A glutamate on a surface helix, open to both charge pairing and packing, marks this site on methylated-DNA--[protein]-cysteine S-methyltransferase, a DNA repair protein. The binder is a nanobody. All structures and binding effects here are computed rather than measured, so however believable, they remain predictions.

Target: MKTVLDDDLSYLIYSVVEEIPIGAVATYGQIAKLIGKEKNAKLVARALKLSSLYGNFPCHRVVNHEGRIAPGWSEQINLLKSEGITFKDEFHVDLKKHQWNTL

Starting nanobody: EVQLVESGGGLVQPGGSLTLSCAASGFTVSSYLMAWYRQAPGKKRELVAAIARNGRTFYMDSVKGRFTISRDNAKNSVYLQMNSLRAEDTAVYYCARFPYSMYEALSWGQGTLVTVSS

Here is the predicted structure of the unmutated complex.
């Protein structure tokens, strides 16, 4: 059975994303692990692309495993900087400083 | 101080039922995403069920229709009603609170053992 992104799974993902505090970021893989889909970070990324259909969630706080921001999301950098996130280069957040401590 | 105290685990036959309780102190359960995780011997801890701040509930596929997460805000407690138990549900069950700050890990209780055995 292929994993299907339905409304229930989407809302679970967004509920986890809502818990990421101001000043922190999480990776797609980190969220996937928390929801029991550890090997499917792409599922999380798909859900986040669709988040506006479900509500207003702080999806800007999610980055890839290297700390890279989402391609094509021009406002993400400014949103993160306004929350005190520092970057180690133009497109990568400083994960060592800002990654959400889930363990 | 944040504390989570699980109770209600025990030995039960397949097809049986148990109700797990998680008494919380030091915070208000309705202000956080609360969850039940479980860990079977030799396995990673896995999400079982969650209840969001707005009351929406979520379940792993293998427990849908059998388990129900709920909370009682007056008692500041979260519950997991487990019905139609199976051998594969045998695990230590943990109540968890998702963190609200970048400096905190998930808060966990000590766990309560559920053994499903004929």
């Amino acid at each position: 059975m292929k994993t299907v992104l339905d409304d229930d799974l989407s809302y679970l993902i967004y509920s986890v994303v809502e818990e990421i505090p101001i000043g922190a970021v999480a990776t797609y893989g980190q969220i996937a692990k928390l929801i029991g889909k550890e090997k499917n970070a792409k599922l999380v990324a798909r859900a986040l692309k669709l988040s506006s259909l479900y509500g207003n969630f702080p999806c800007h706080r999610v980055v890839n495993h290297e700390g890279r921001i989402a391609p094509g999301w021009s406002e993400q950098i400014n949103l993160l900087k306004s929350e005190g996130i520092t970057f180690k280069d133009e497109f990568h957040v400083d994960l060592k400083k800002h990654q959400w401590n889930t363990l | 101080e944040v504390q989570l105290v699980e109770s209600g685990g025990g030995l039960v036959q397949p097809g049986g039922s148990l109700t797990l309780s998680c008494a919380a102190s030091g915070f208000t359960v309705s202000s956080y995403l609360m969850a039940w995780y479980r860990q079977a011997p030799g396995k990673k801890r896995e999400l079982v069920a969650a209840i969001a701040r707005n009351g929406r509930t979520f379940y792993m596929d293998s427990v849908k229709g059998r388990f129900t997460i709920s909370r009682d805000n007056a008692k500041n407690s979260v519950y997991l009603q487990m019905n139609s138990l199976r051998a594969e549900d045998t695990a230590v069950y943990y109540c968890a609170r998702f963190p609200y700050s970048m400096y905190e890990a998930l808060s966990w209780g000590q766990g309560t053992l559920v053994t499903v055995s004929s």

Numbering runs sequentially along each chain, not by an antibody scheme. Every mutation is in the nanobody, and each mutant is compared with the template, the best design so far.

## E104T

Q: Glu104 in CDR3 only grazes target Asn101. Is E104T likely to gain or lose affinity?

A: It is predicted to lose affinity. No reliable binding pose emerges, and so faint a contact does not explain the loss.

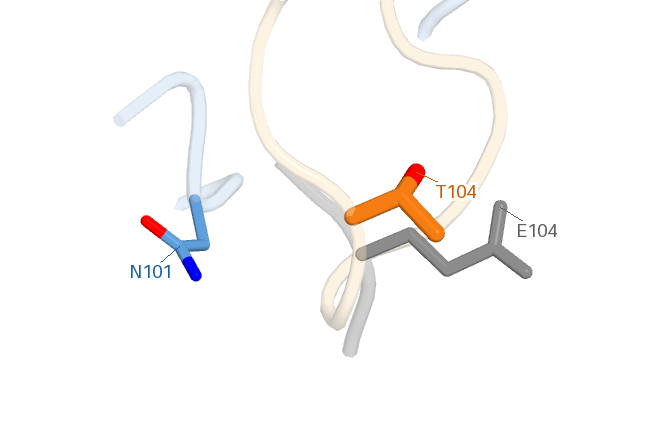
E104T beside target Asn101, with the old side chain gray, the new one orange and the target blue. The close-ups each come from a single predicted structure, whose polar contacts are dashed; the discussion ignores those that don't recur across predictions.

## A105G

Q: Ala105 in CDR3 rests on target Leu103. Does A105G compromise binding?

A: No, predicted binding strengthens greatly, and this becomes the template. Gly105 merely brushes target Asn101 and Leu103, but binder Met102 reaches target Ala24, and binder Leu106 pairs backbones with Leu103. Binder Leu33 loses its hydrogen bond to target Glu19. Glycine's flexibility may let the loop settle differently.

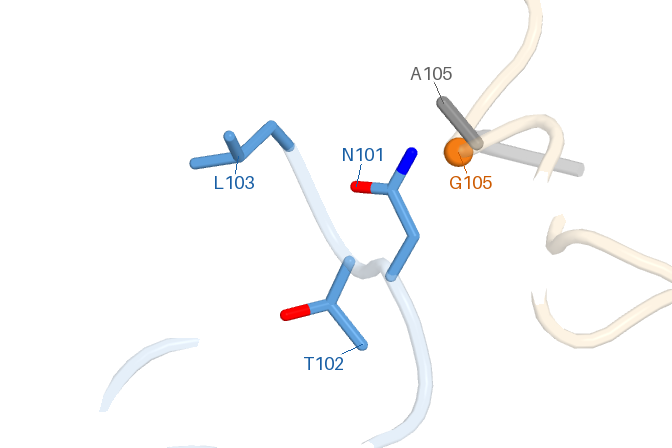
A105G near target Asn101, Thr102 and Leu103.

## F98Y

Q: Phe98 in CDR3 lies against target Val16 and Leu34. Does F98Y retain less affinity than the template?

A: Yes, it is predicted to retain less. Tyrosine keeps both contacts and hydrogen-bonds to Leu34's backbone, but the bond between binder Leu106 and target Leu103 disappears. Accommodating the hydroxyl may shift the loop.

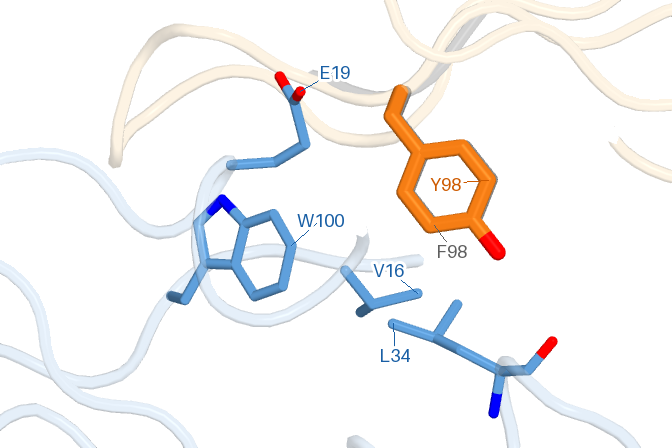
F98Y among target Val16, Glu19, Leu34 and Trp100.

## F98I+M102P

Q: Phe98 touches target Val16 and Leu34, while Met102, also in CDR3, contacts target Ala24, His98 and Trp100 and pairs backbones with Asn101. Is F98I+M102P favourable or unfavourable?

A: Strongly unfavourable in the prediction, with no dependable pose. Proline lacks an amide hydrogen and could disrupt backbone pairing, though neither mutation is tested alone.

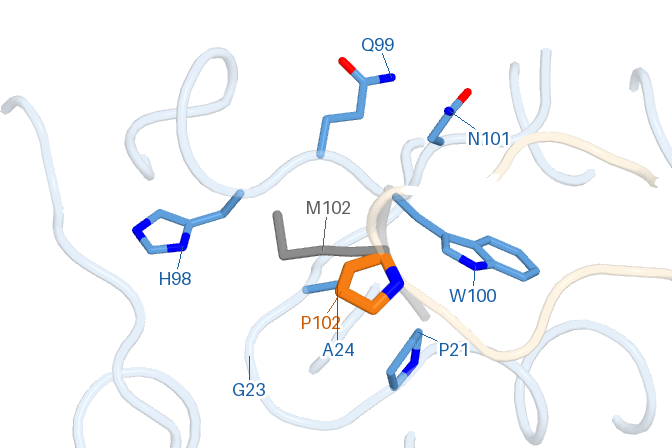
M102P near target Ala24, His98, Trp100 and Asn101.

## G105Y

Q: Gly105 lightly touches target Asn101 and Leu103. Should G105Y gain or lose affinity?

A: A large loss is expected. The nanobody cannot be placed with confidence, perhaps because a rigid aromatic ring fits this stretch of loop poorly.

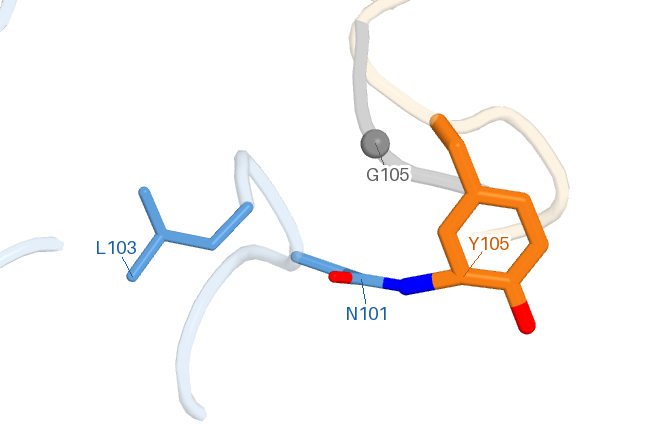
G105Y beside target Asn101 and Leu103.

## P99R+M102V

Q: Pro99 in CDR3 leans on target Trp100, and Met102 meets target Ala24, His98, Trp100 and Asn101. Does P99R+M102V compromise binding?

A: Yes, modelled binding suffers badly, and no convincing complex forms. Arginine may crowd Trp100, or branched valine may fit less well than methionine.

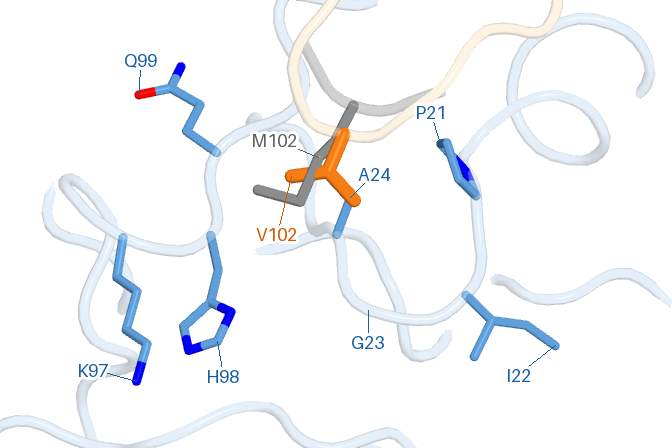
M102V near target Pro21, Gly23, Ala24 and His98.

## F98I+P99G

Q: Phe98 covers target Val16 and Leu34, and Pro99 contacts target Trp100. Does F98I+P99G retain less affinity?

A: No, it is predicted to hold more, and both mutations are carried forward. Ile98 rests on target Glu19, while Gly99 skims Glu19 and Trp100. Binder Leu33 and Ser101 gain backbone hydrogen bonds to those two residues respectively, and binder Arg56 forms a salt bridge with target Asp8, although Leu106 loses its backbone pairing. A slimmer, more flexible loop may seat better.

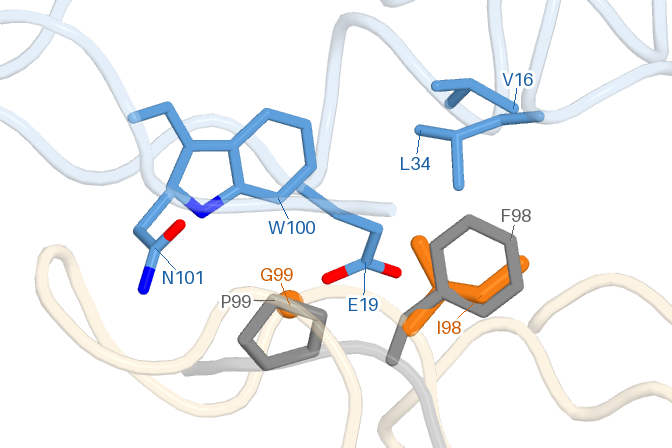
F98I+P99G among target Val16, Glu19, Leu34 and Trp100.

## R53G+R56F

Q: In CDR2, Arg53 forms a salt bridge with target Glu19, while Arg56 pairs with target Asp8 and lies against Tyr11. Is R53G+R56F favourable or unfavourable?

A: It is computed to be very unfavourable, leaving no trustworthy pose. Removing both positive charges facing this acidic helix is the likely cause.

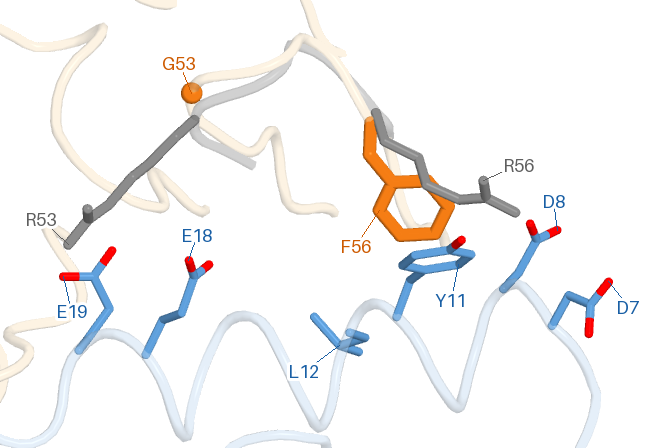
R53G+R56F laid onto the template's pose, near target Asp8, Tyr11 and Glu19.

## F58Y+G105P

Q: Phe58 in CDR2 contacts target Asp8 and Leu12, and Gly105 now pairs backbones with target Asn101. Is F58Y+G105P likely to gain or lose affinity?

A: A loss is predicted. Tyr58 adds target Leu9 and binder Lys64 pairs with Asp8, but Pro105 touches Asn101 without hydrogen bonding. Binder Ile98 leaves target Glu19, and binder Met102 loses its His98 contact and Asn101 bond. Proline plausibly disturbs the loop, though its effect is not isolated.

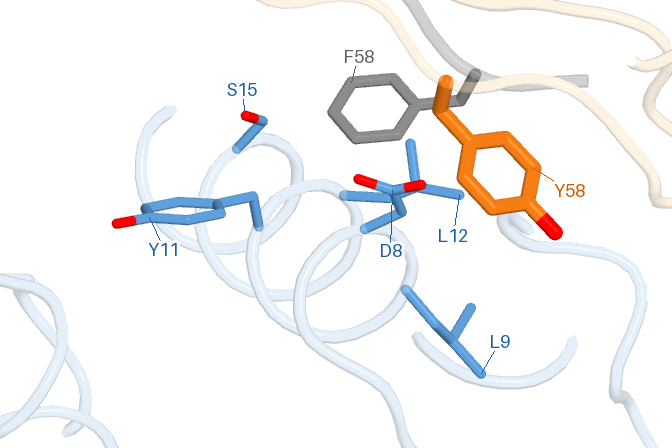
F58Y near target Asp8, Leu9 and Leu12.

## L106V

Q: Leu106 in CDR3 nestles against target Leu34, Thr102 and Leu103. Does L106V compromise binding?

A: No, predicted binding strengthens, and valine joins the template. It keeps only Thr102, and binder Trp108 leaves target Leu103. These contacts do not explain the gain.

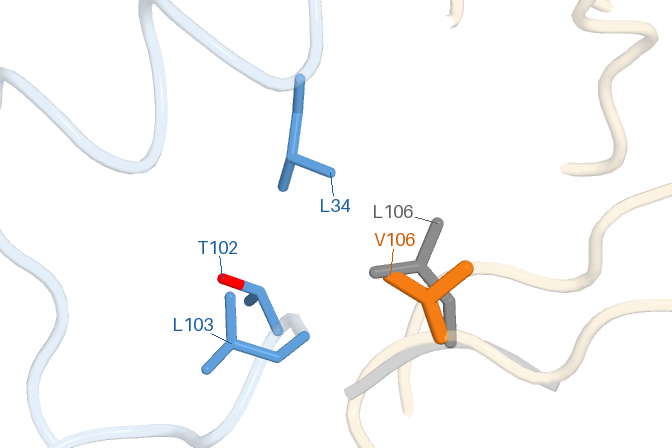
L106V beside target Leu34, Thr102 and Leu103.

## L33Y+R53H

Q: Leu33 in CDR1 sits on target Ser15, Val16 and Glu19, its backbone bonding to the glutamate that Arg53 also engages. Does L33Y+R53H retain less affinity?

A: Yes, far less by prediction, with no credible pose. Tyrosine may crowd the helix, while shorter, mostly neutral histidine probably cannot sustain the salt bridge.

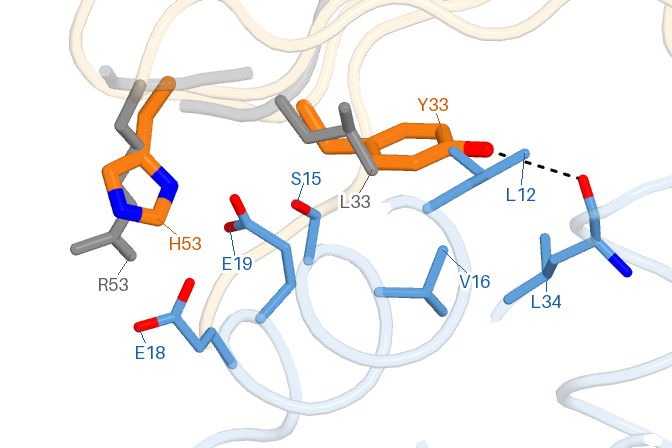
L33Y+R53H near target Ser15, Val16 and Glu19.

## N54D+Y100G

Q: Asn54 in CDR2 has no lasting target contact, and Tyr100 in CDR3 grazes target Glu19. Is N54D+Y100G favourable or unfavourable?

A: Favourable in the model, so both enter the template. Contacts are essentially unchanged and leave the improvement unexplained.

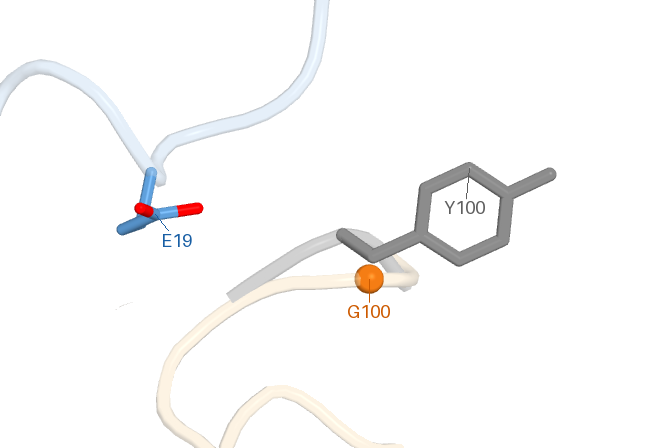
Y100G beside target Glu19.

## G105M

Q: Gly105 shares a backbone hydrogen bond with target Asn101. Should G105M gain or lose affinity?

A: Probably neither: predicted affinity holds, and the template keeps glycine. Methionine trades that bond for packing against target Gln30, Leu34, Trp100 and Asn101. Neighbours gain contacts with target Gly23 and Leu103 but lose others with Trp100, His98 and Asn101, so the changes may cancel.

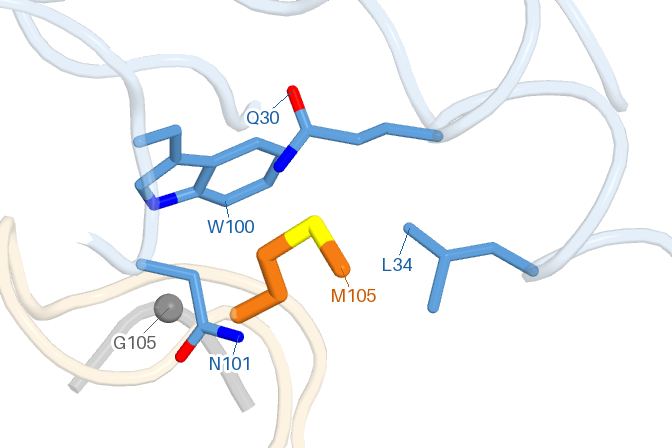
G105M among target Gln30, Leu34, Trp100 and Asn101.

## R56Y+G105I

Q: Arg56 lies along target Tyr11, and Gly105 bonds to target Asn101. Does R56Y+G105I compromise binding?

A: Yes, predicted binding weakens. Tyr56 keeps Tyr11 and hydrogen-bonds to target Asp8, while Ile105 contacts target Leu34, Trp100 and Asn101. Binder positions 103 and 105 lose their bonds to Asn101, as with methionine. Branched isoleucine may compensate less well, or arginine's charge may be missed.

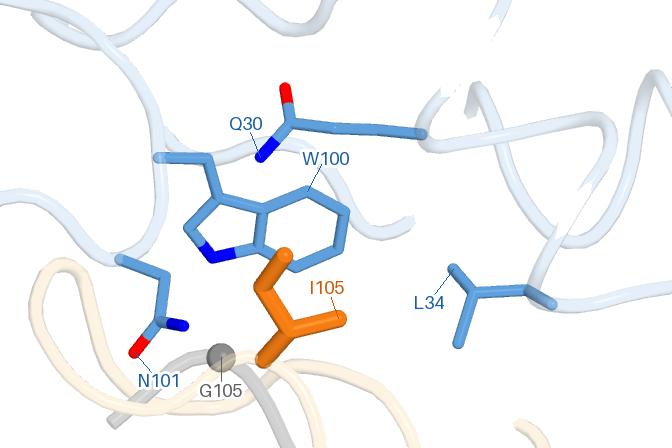
G105I among target Gln30, Leu34, Trp100 and Asn101.

## I98L+G99K

Q: Ile98 presses on target Glu19 and Trp100, which Gly99 only brushes. Does I98L+G99K retain less affinity?

A: Yes, much less is expected, and the pose becomes uncertain. Lysine may lack room or restrict the backbone, although leucine's shape could also contribute.

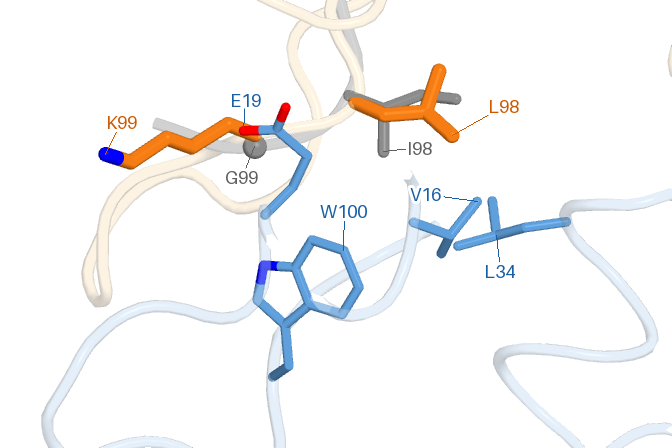
I98L+G99K near target Val16, Glu19, Leu34 and Trp100.

## M102R

Q: Met102 contacts target Ala24 and His98 and pairs backbones with Asn101. Is M102R favourable or unfavourable?

A: Neither: it looks neutral in the prediction, and methionine stays. Arginine preserves these interactions and adds a hydrogen bond to target Lys97's backbone. Its long, flexible stem probably stands in for methionine.

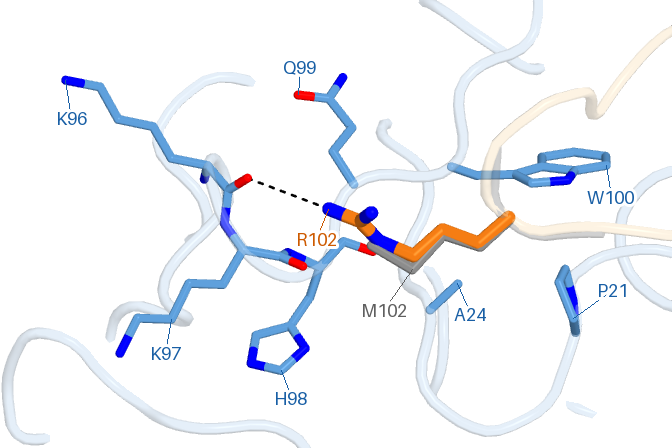
M102R near target Ala24, Lys97 and His98.

## V106S

Q: Val106 rests on target Thr102. Is V106S likely to gain or lose affinity?

A: It is predicted to lose a great deal. Serine finds no steady contact, and although binder Trp108 regains target Leu103, binder residues 101 to 103 lose their backbone bonds to target Trp100 and Asn101. A nonpolar side chain here may anchor the loop.

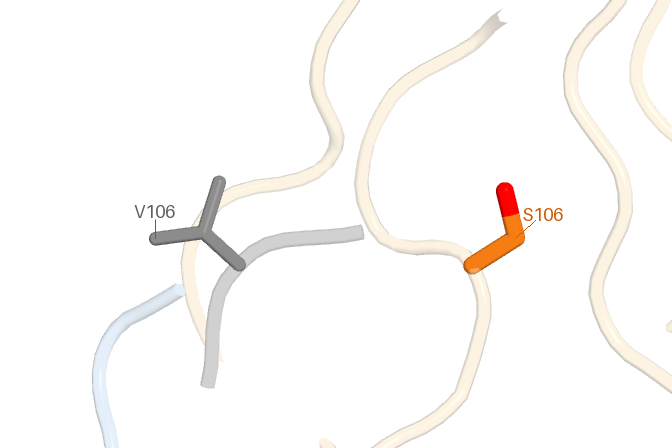
V106S, with the template laid onto the mutant's pose and no target residue close enough to draw.

## The resulting design

The best design carries N54D+F98I+P99G+Y100G+A105G+L106V. It is predicted to bind far better than the start, through a confidently modelled interface.

Final nanobody: EVQLVESGGGLVQPGGSLTLSCAASGFTVSSYLMAWYRQAPGKKRELVAAIARDGRTFYMDSVKGRFTISRDNAKNSVYLQMNSLRAEDTAVYYCARIGGSMYEGVSWGQGTLVTVSS

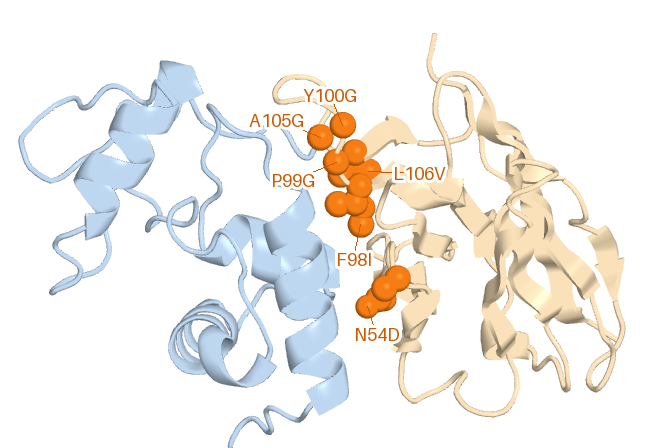
The final complex, with the target pale blue, the binder pale orange and side chains that differ from the start as orange spheres.

Against the target's helices, the predictions favour nonpolar packing bordered by positive charge. Binder Leu33, Arg53 and Ile98 surround target Glu19, while binder Arg56 and Phe58 cover target Asp8, Tyr11 and Leu12. Framework Tyr37, Lys44 and Leu47 meet target Leu34, Glu38 and Ile35 respectively, though no mutant tests them.

Along the target's Trp100 to Thr102 loop, they favour backbone hydrogen bonds from a flexible CDR3. In the binder, that means Ile98 together with Gly99, a long side chain such as methionine or arginine at 102, glycine at 105 (methionine is tolerated) and valine at 106.

They disfavour Thr104, Tyr98, Tyr105 and Ser106 in the binder. Paired mutations also caution, less specifically, against removing the CDR2 arginines, enlarging Leu33, placing long basic residues at 99, or putting proline or branched side chains at 102 or 105.